# Reshaping a minibinder for a DUF427 protein

The target was a DUF427 domain-containing protein from Actinomycetes, and the sequence used may represent just one domain of it. The binding site lay mostly on beta strands and partly on loops, where aromatic and aliphatic side chains mixed with acidic residues and arginines.

Target sequence: MRDGYVVTWHGREYDAAPDGENVRIYAPEPGDGFEEARPGRYVRVLEPGEFGDLVYVRTTCSWRGEPFIVLAEADSWLRLEYTGGRAPVAHGLGLEEFDFGVYQGWAPAHEVTDLYEHRV

The starting minibinder had 86 residues: SALLKKMLAPEAAATLSDPLIKNLAERLGMTEEEVISRLAEAVIAADRAGGDEVRVEGIEDEETRRLAEAAVRRLLEKLRRAEAER

The predicted pose of the binder on its target:
């Protein structure tokens, strides 16, 4: 888990998403009040007041001496987004401009350091 | 939507780089907190509009406006992706 909303419900953290004024939580296993969306993915909607802390979880790291956030992982590769704010640096690293000022690329996981999960 | 604003402000802070938020704050003459709140409101407005077009009004400098609009698009994309991952 690297990037997204997390909510605490009954002492356990669940991946979450907004659902109008409610929060939708996900589990990989069945449970009371969960509906199967597909094999291995179960969904329950929680109303305001039913859930505990709502936080955003974000993983940061360093690659080639620059700061990044981790967007995804595939095999031994990490999808990174540059957070250093310097376009010439991003270009020099071979990053792709995904949108104006948004630079992303794949880095080998073994080249990445200082992985840290922030809770906001 | 009060819940959406509460969810989007932390995501904006976590998604947008510190240098980007500081840059926008400096260019706009705002605190970082004000920038985050304004971006979250723009995302909510764009989400309500239902389209993919994003305009951030009240910014005269073109480069600053483009940065703000890219930030709003980034947040809107993440919001819509989360909603679609049912």
């Amino acid at each position: 888990m690297r990037d997204g909303y997390v909510v605490t419900w009954h002492g356990r953290e669940y991946d979450a998403a907004p659902d109008g004024e409610n929060v939708r939580i996900y589990a990989p296993e069945p449970g009371d009040g969960f509906e199967e969306a597909r094999p291995g993915r179960y969904v329950r909607v929680l109303e305001p007041g039913e859930f505990g802390d709502l936080v955003y979880v974000r993983t940061t790291c360093s690659w080639r001496g620059e700061p990044f956030i981790v967007l995804a992982e595939a095999d031994s590769w990490l999808r990174l987004e540059y957070t250093g704010g310097r376009a010439p640096v991003a270009h020099g690293l071979g990053l792709e401009e995904f949108d104006f000022g948004v630079y992303q690329g794949w880095a080998p996981a073994h080249e990445v350091t200082d992985l840290y999960e922030h809770r906001v | 939507s009060a819940l959406l604003k509460k969810m989007l402000a932390p995501e904006a802070a976590a998604t947008l780089s510190d240098p980007l938020i500081k840059n926008l704050a400096e260019r706009l003459g705002m605190t970082e907190e004000e920038v985050i709140s304004r971006l979250a409101e723009a995302v909510i407005a764009a989400d309500r509009a239902g389209g993919d077009e994003v305009r951030v009004e009240g910014i005269e400098d073109e480069e600053t406006r483009r940065l703000a609009e890219a930030a709003v698009r980034r947040l809107l994309e993440k919001l819509r992706r989360a909603e679609a991952e049912r």

Every structure and outcome here came from computer prediction, and none was measured in the lab.

In the starting model, the binder's first helix lay against target Y5, P18 and Y56. Its fourth helix met target D3, E81, D99 and F100, and its tail reached target Y26 and R41. Each round made substitutions in the best binder so far, called the parent.

## Round 1: Positions 3, 7, 67 and 82

Changing L to T at position 3, M to G at 7, L to D at 67 and A to I at 82 gave a poorer predicted binder. In the parent, L3 rested against target E21 and N22, M7 nestled among target Y5, P18 and L54, and L67 met target F100. Binder A82 only grazed the surface.

The variant could not be placed reliably. Stripping nonpolar side chains from both contact helices was a plausible cause, but no single substitution could be blamed.

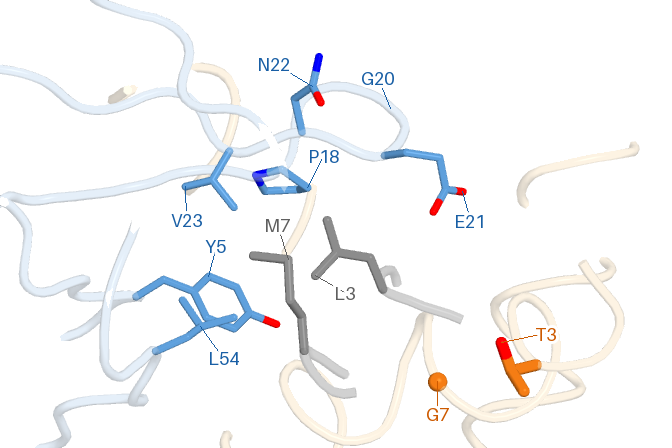
M to G at position 7 and L to T at 3, overlaid on the parent's pose, with old side chains gray, new ones orange and target residues, including Y5, P18, N22 and L54, blue. These views use one predicted model apiece and draw its polar contacts as dashes; only those that persist from model to model count as bonds in the text.

## Round 2: Position 85

E to R at position 85 was expected to reduce affinity. This tail residue had made backbone hydrogen bonds with target Y26 and R41. An arginine might have been repelled by target R41, although the new arrangement was too uncertain to tell.

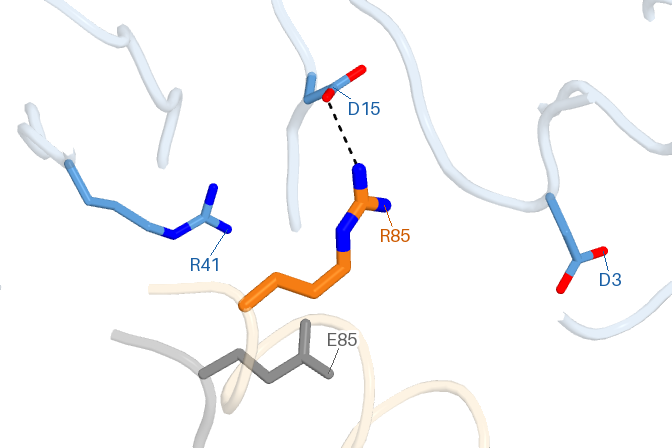
E to R at position 85, with target D3, D15 and R41.

## Round 3: Positions 7, 19, 70 and 86

Together, M to Y at position 7, P to H at 19, A to K at 70 and R to D at 86 were predicted to destabilize the complex. Binder M7 had sat against target Y5, P18 and L54, binder P19 against target G85, and binder A70 against target F100. The parent's R86 had a backbone hydrogen bond with target R41. Bulkier residues at 7, 19 and 70 may have crowded the interface, but no dependable geometry emerged to check this.

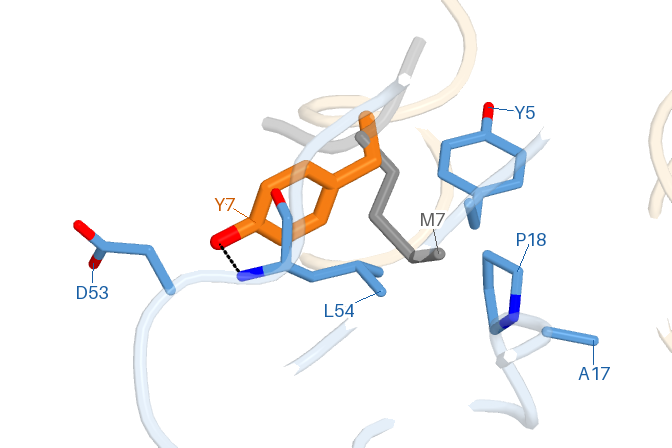
M to Y at position 7, with target Y5, P18 and L54.

## Round 4: Position 11

With E to G at position 11, the design was predicted to bind more weakly. From the first helix, the glutamate had leaned on target Y5 and Y56 and hydrogen bonded to both. The variant's placement was unresolved, but glycine has no side chain to offer those tyrosines and tends to loosen helices, either of which could explain the loss.

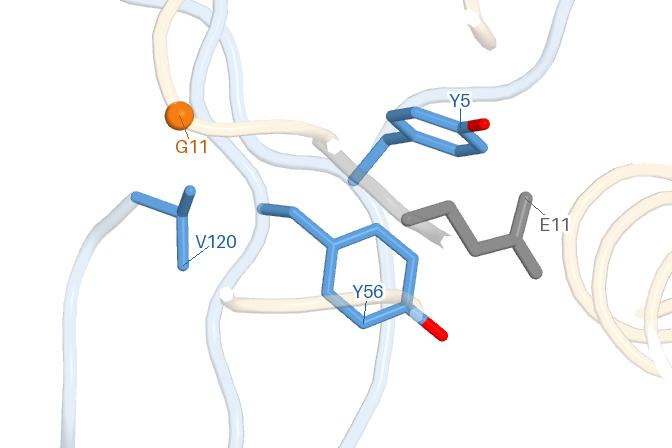
E to G at position 11, overlaid on the parent's pose, with target Y5, Y56 and V120.

## Round 5: Position 1

S to M at position 1 was computed to be unfavorable. The serine had formed a hydrogen bond with target E21. Losing its hydroxyl may have mattered, though the model could not settle where this variant sat.

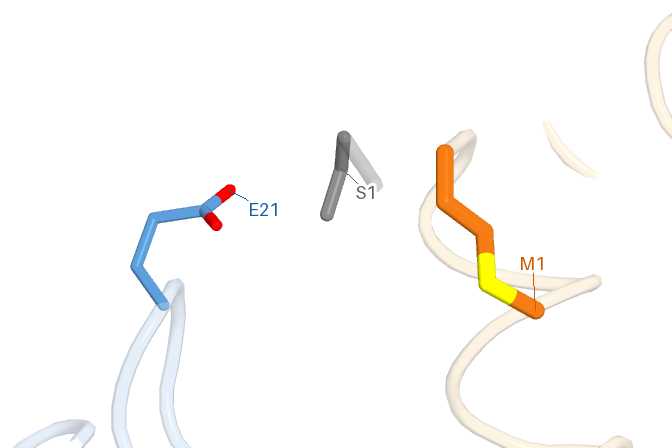
S to M at position 1, overlaid on the parent's pose, with target E21.

## Round 6: Positions 1, 19, 85 and 86

The combination of S to L at position 1, P to A at 19, E to D at 85 and R to K at 86 was expected to reduce affinity, so the starting design remained the parent. The replaced residues had contacted target E21, G85, Y26 and R41. Both tail substitutions preserved charge, but without a trustworthy model their effects could not be separated from the others.

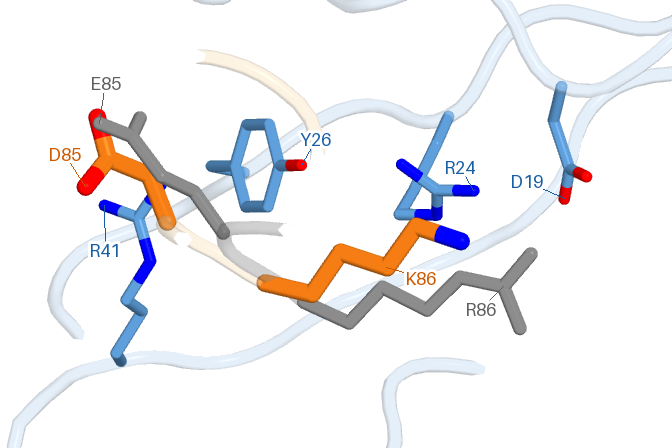
R to K at position 86 and E to D at 85, with target D19, R24, Y26 and R41.

## Round 7: Position 10

With P to I at position 10, the design was predicted to bind far more tightly, and it became the parent. The proline had touched target V120, whereas the isoleucine lay along the strand formed by target L54, V55 and Y56.

Its neighbors adjusted too. Binder L3 reached target F51, binder K6 met target L54, and binder M7 added target A17. Contacts from binder S1 and L3 to target E21 disappeared, as did that from binder A70 to target F100. Isoleucine probably suited this largely nonpolar patch, and restoring the backbone NH that proline lacks may also have steadied the first helix.

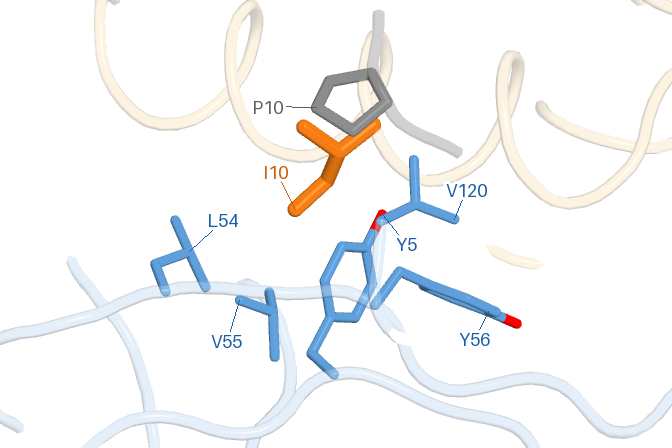
P to I at position 10, with target Y5, L54, V55, Y56 and V120.

## Round 8: Position 85

Tried on the new parent, E to R at position 85 left predicted affinity about the same and was not kept. A salt bridge with target R41 gave way to contact between like charges, while the backbone hydrogen bond with target R24 persisted and another formed with target Y26. These shifts, and others elsewhere, may have balanced out. The contrast with round 2 showed that a substitution's predicted effect can depend on its parent.

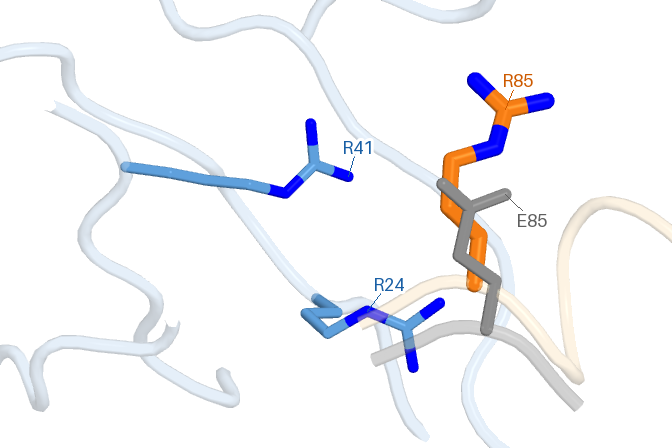
E to R at position 85, with target R24 and R41.

## Round 9: Positions 3, 73, 74 and 86

Changing L to V at position 3, R to Y at 73, R to N at 74 and R to L at 86 gave a far poorer predicted binder. The parent's R73 and R74 had formed salt bridges with target D99 and E81, respectively. Its L3 had touched target N22, P48 and F51, and its R86 lay against target R24.

Neutral residues cannot make those salt bridges, which offered one likely explanation. However, the variant had no reliable binding geometry, and none of its substitutions was tested alone.

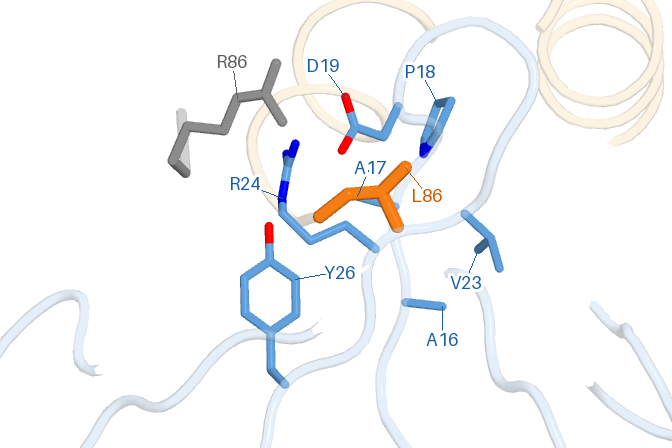
R to L at position 86, overlaid on the parent's pose, with target P18, D19, R24 and Y26.

## Round 10: Position 70

A to K at position 70 was predicted to destabilize the complex. The alanine had fitted against target D99, while the lysine only skimmed target D99 and F100. Binder E63, R66 and L67 all lost contact with target F100, suggesting that a small side chain here let the fourth helix approach the aromatic ring.

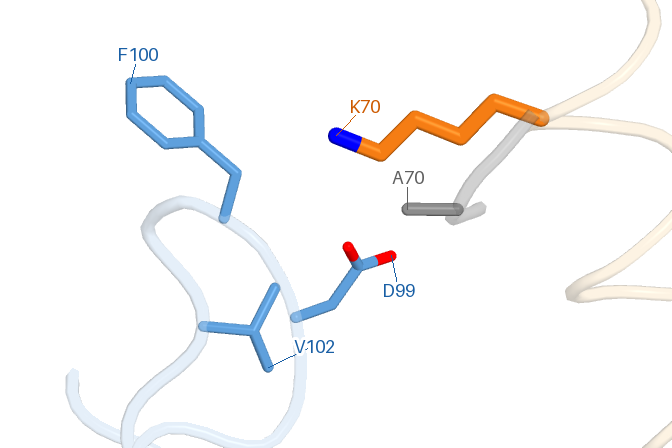
A to K at position 70, with target D99, F100 and V102.

## Round 11: Position 49

A to P at position 49 was expected to enhance affinity and was carried forward. Neither residue made a lasting target contact from this binder loop. Elsewhere, binder T15, A70 and R74 gained close contact with target Y56, F100 and E81, respectively. Proline restricts backbone motion, so it may have helped indirectly by holding the helices in place.

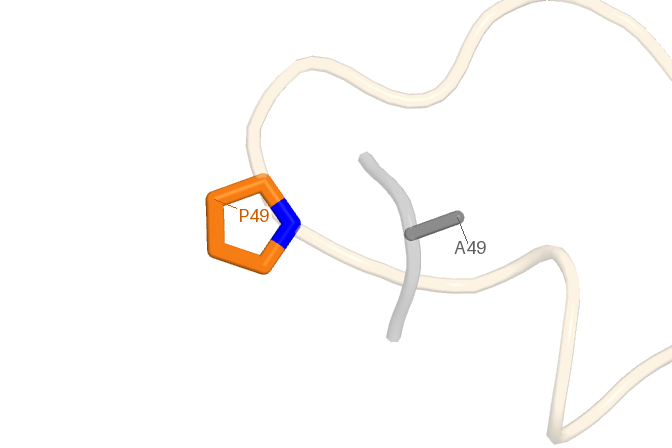
A to P at position 49, with the earlier binder overlaid on the new pose and no target residue close enough to draw.

## Round 12: Position 15

Predicted binding was essentially unchanged by T to V at position 15, and the parent stayed. Both of these similarly shaped residues rested on target Y56, so the threonine hydroxyl seemed dispensable. Binder E11 gained a hydrogen bond to target Y56 without evident benefit.

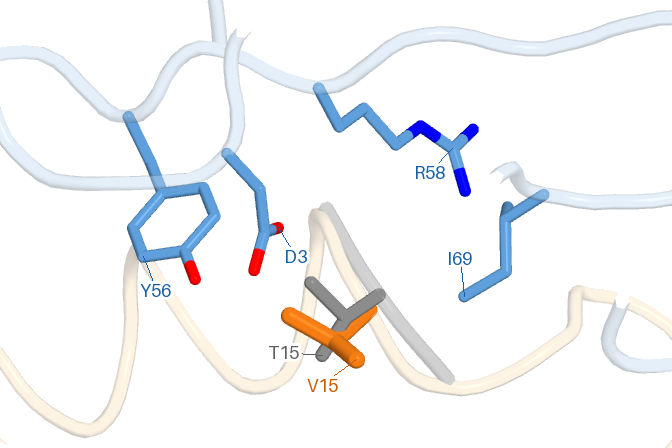
T to V at position 15, with target D3, Y56, R58 and I69.

## Round 13: Positions 6, 10, 15 and 19

K to R at position 6, I to A at 10, T to V at 15 and P to A at 19 were together computed to be unfavorable. Binder R6 and A19 made only glancing contact with target L54 and G85, respectively. Where binder I10 had pressed against target L54 and Y56, alanine merely brushed target Y56 and V120.

The valine had been neutral alone, which pointed to the other substitutions. Given round 7, lost bulk at position 10 was a reasonable but unproven suspect.

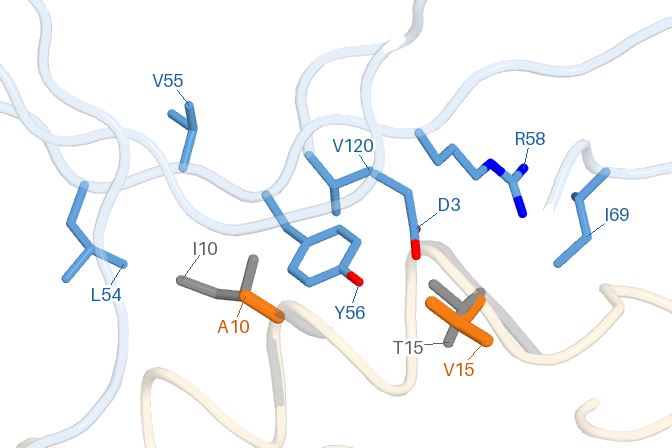
T to V at position 15 and I to A at 10, with target L54, V55, Y56, R58 and V120.

## Round 14: Position 63

E to R at position 63 made no appreciable difference to predicted affinity and was set aside. Either residue lay against target F100, suggesting that this contact depended little on charge.

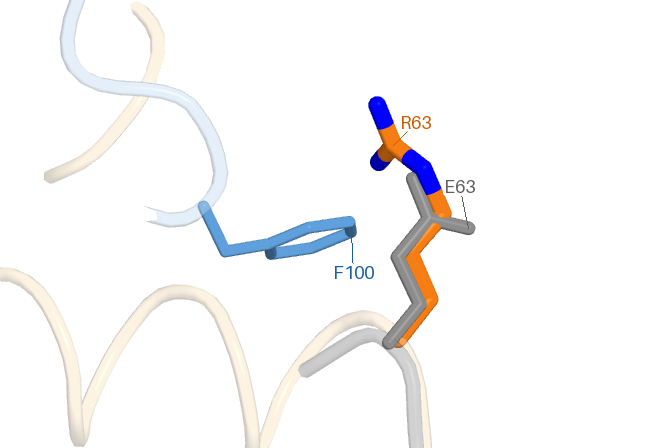
E to R at position 63, with target F100.

## Round 15: Positions 11, 15, 41 and 83

Together, E to Q at position 11, T to V at 15, E to D at 41 and E to Q at 83 were predicted to stabilize the complex, and all entered the parent. Binder Q11 stayed against target Y5 and Y56, with its hydrogen bond moving from the former to the latter. Binder V15 also touched target Y56, while binder K78 lost its hydrogen bond there. Position 41 had no persistent target contact.

Binder E83 had scarcely reached target R24, but Q83 made a backbone hydrogen bond with it and settled against target P18. The glutamines were plausible contributors, although neither was isolated.

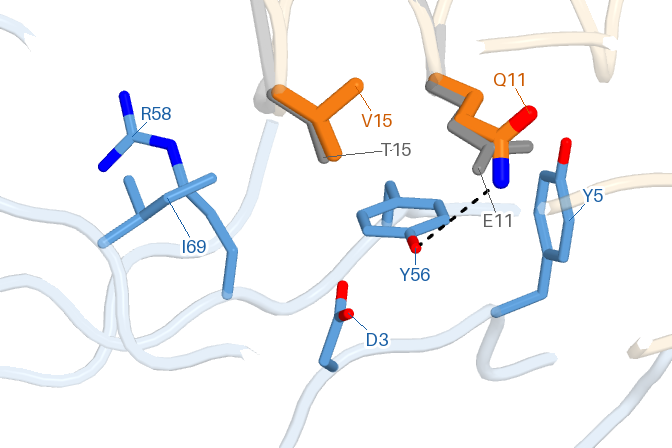
T to V at position 15 and E to Q at 11, with target D3, Y5, Y56, R58 and I69.

## Round 16: Position 83

Q to R at position 83 yielded a comparable predicted binder and was not adopted. The arginine kept the backbone hydrogen bond with target R24 but lost contact with target P18, hinting that the latter contributed little.

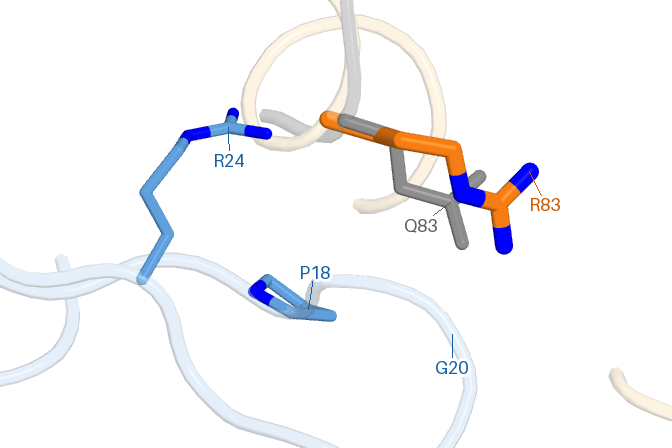
Q to R at position 83, with target P18, G20 and R24.

## What this target wants from a binder

The best design came from round 15. It carried I10, Q11, V15, D41, P49 and Q83, had a confidently modelled interface, and was predicted to bind far more tightly than the start.

Final sequence: SALLKKMLAIQAAAVLSDPLIKNLAERLGMTEEEVISRLADAVIAADRPGGDEVRVEGIEDEETRRLAEAAVRRLLEKLRRAQAER

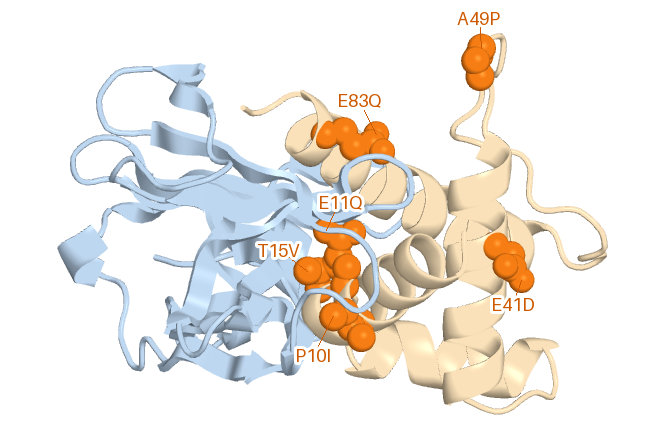
The final complex, with the target pale blue, the binder pale orange and side chains that differ from the start as orange spheres.

The predictions favored a first helix with ample nonpolar surface facing target Y5, P18 and L54 through Y56. Isoleucine at binder position 10 had the strongest support, with binder L3 and M7 extending the patch. Position 11 suited a long polar side chain that could hydrogen bond to a target tyrosine, while position 15 accepted threonine or valine.

On the fourth helix, the favored pattern was a small residue at 70 beside target D99 and F100 and, less certainly, arginines at 73 and 74 facing target D99 and E81. Proline was favored at loop position 49, away from the interface, and positions 63 and 83 tolerated arginine without gain.

The predictions argued against proline at binder position 10, glycine at 11, lysine at 70 and, in the starting design, methionine at 1. Grouped substitutions also cautioned against shrinking the first helix's nonpolar side chains or giving up the fourth helix's salt bridges.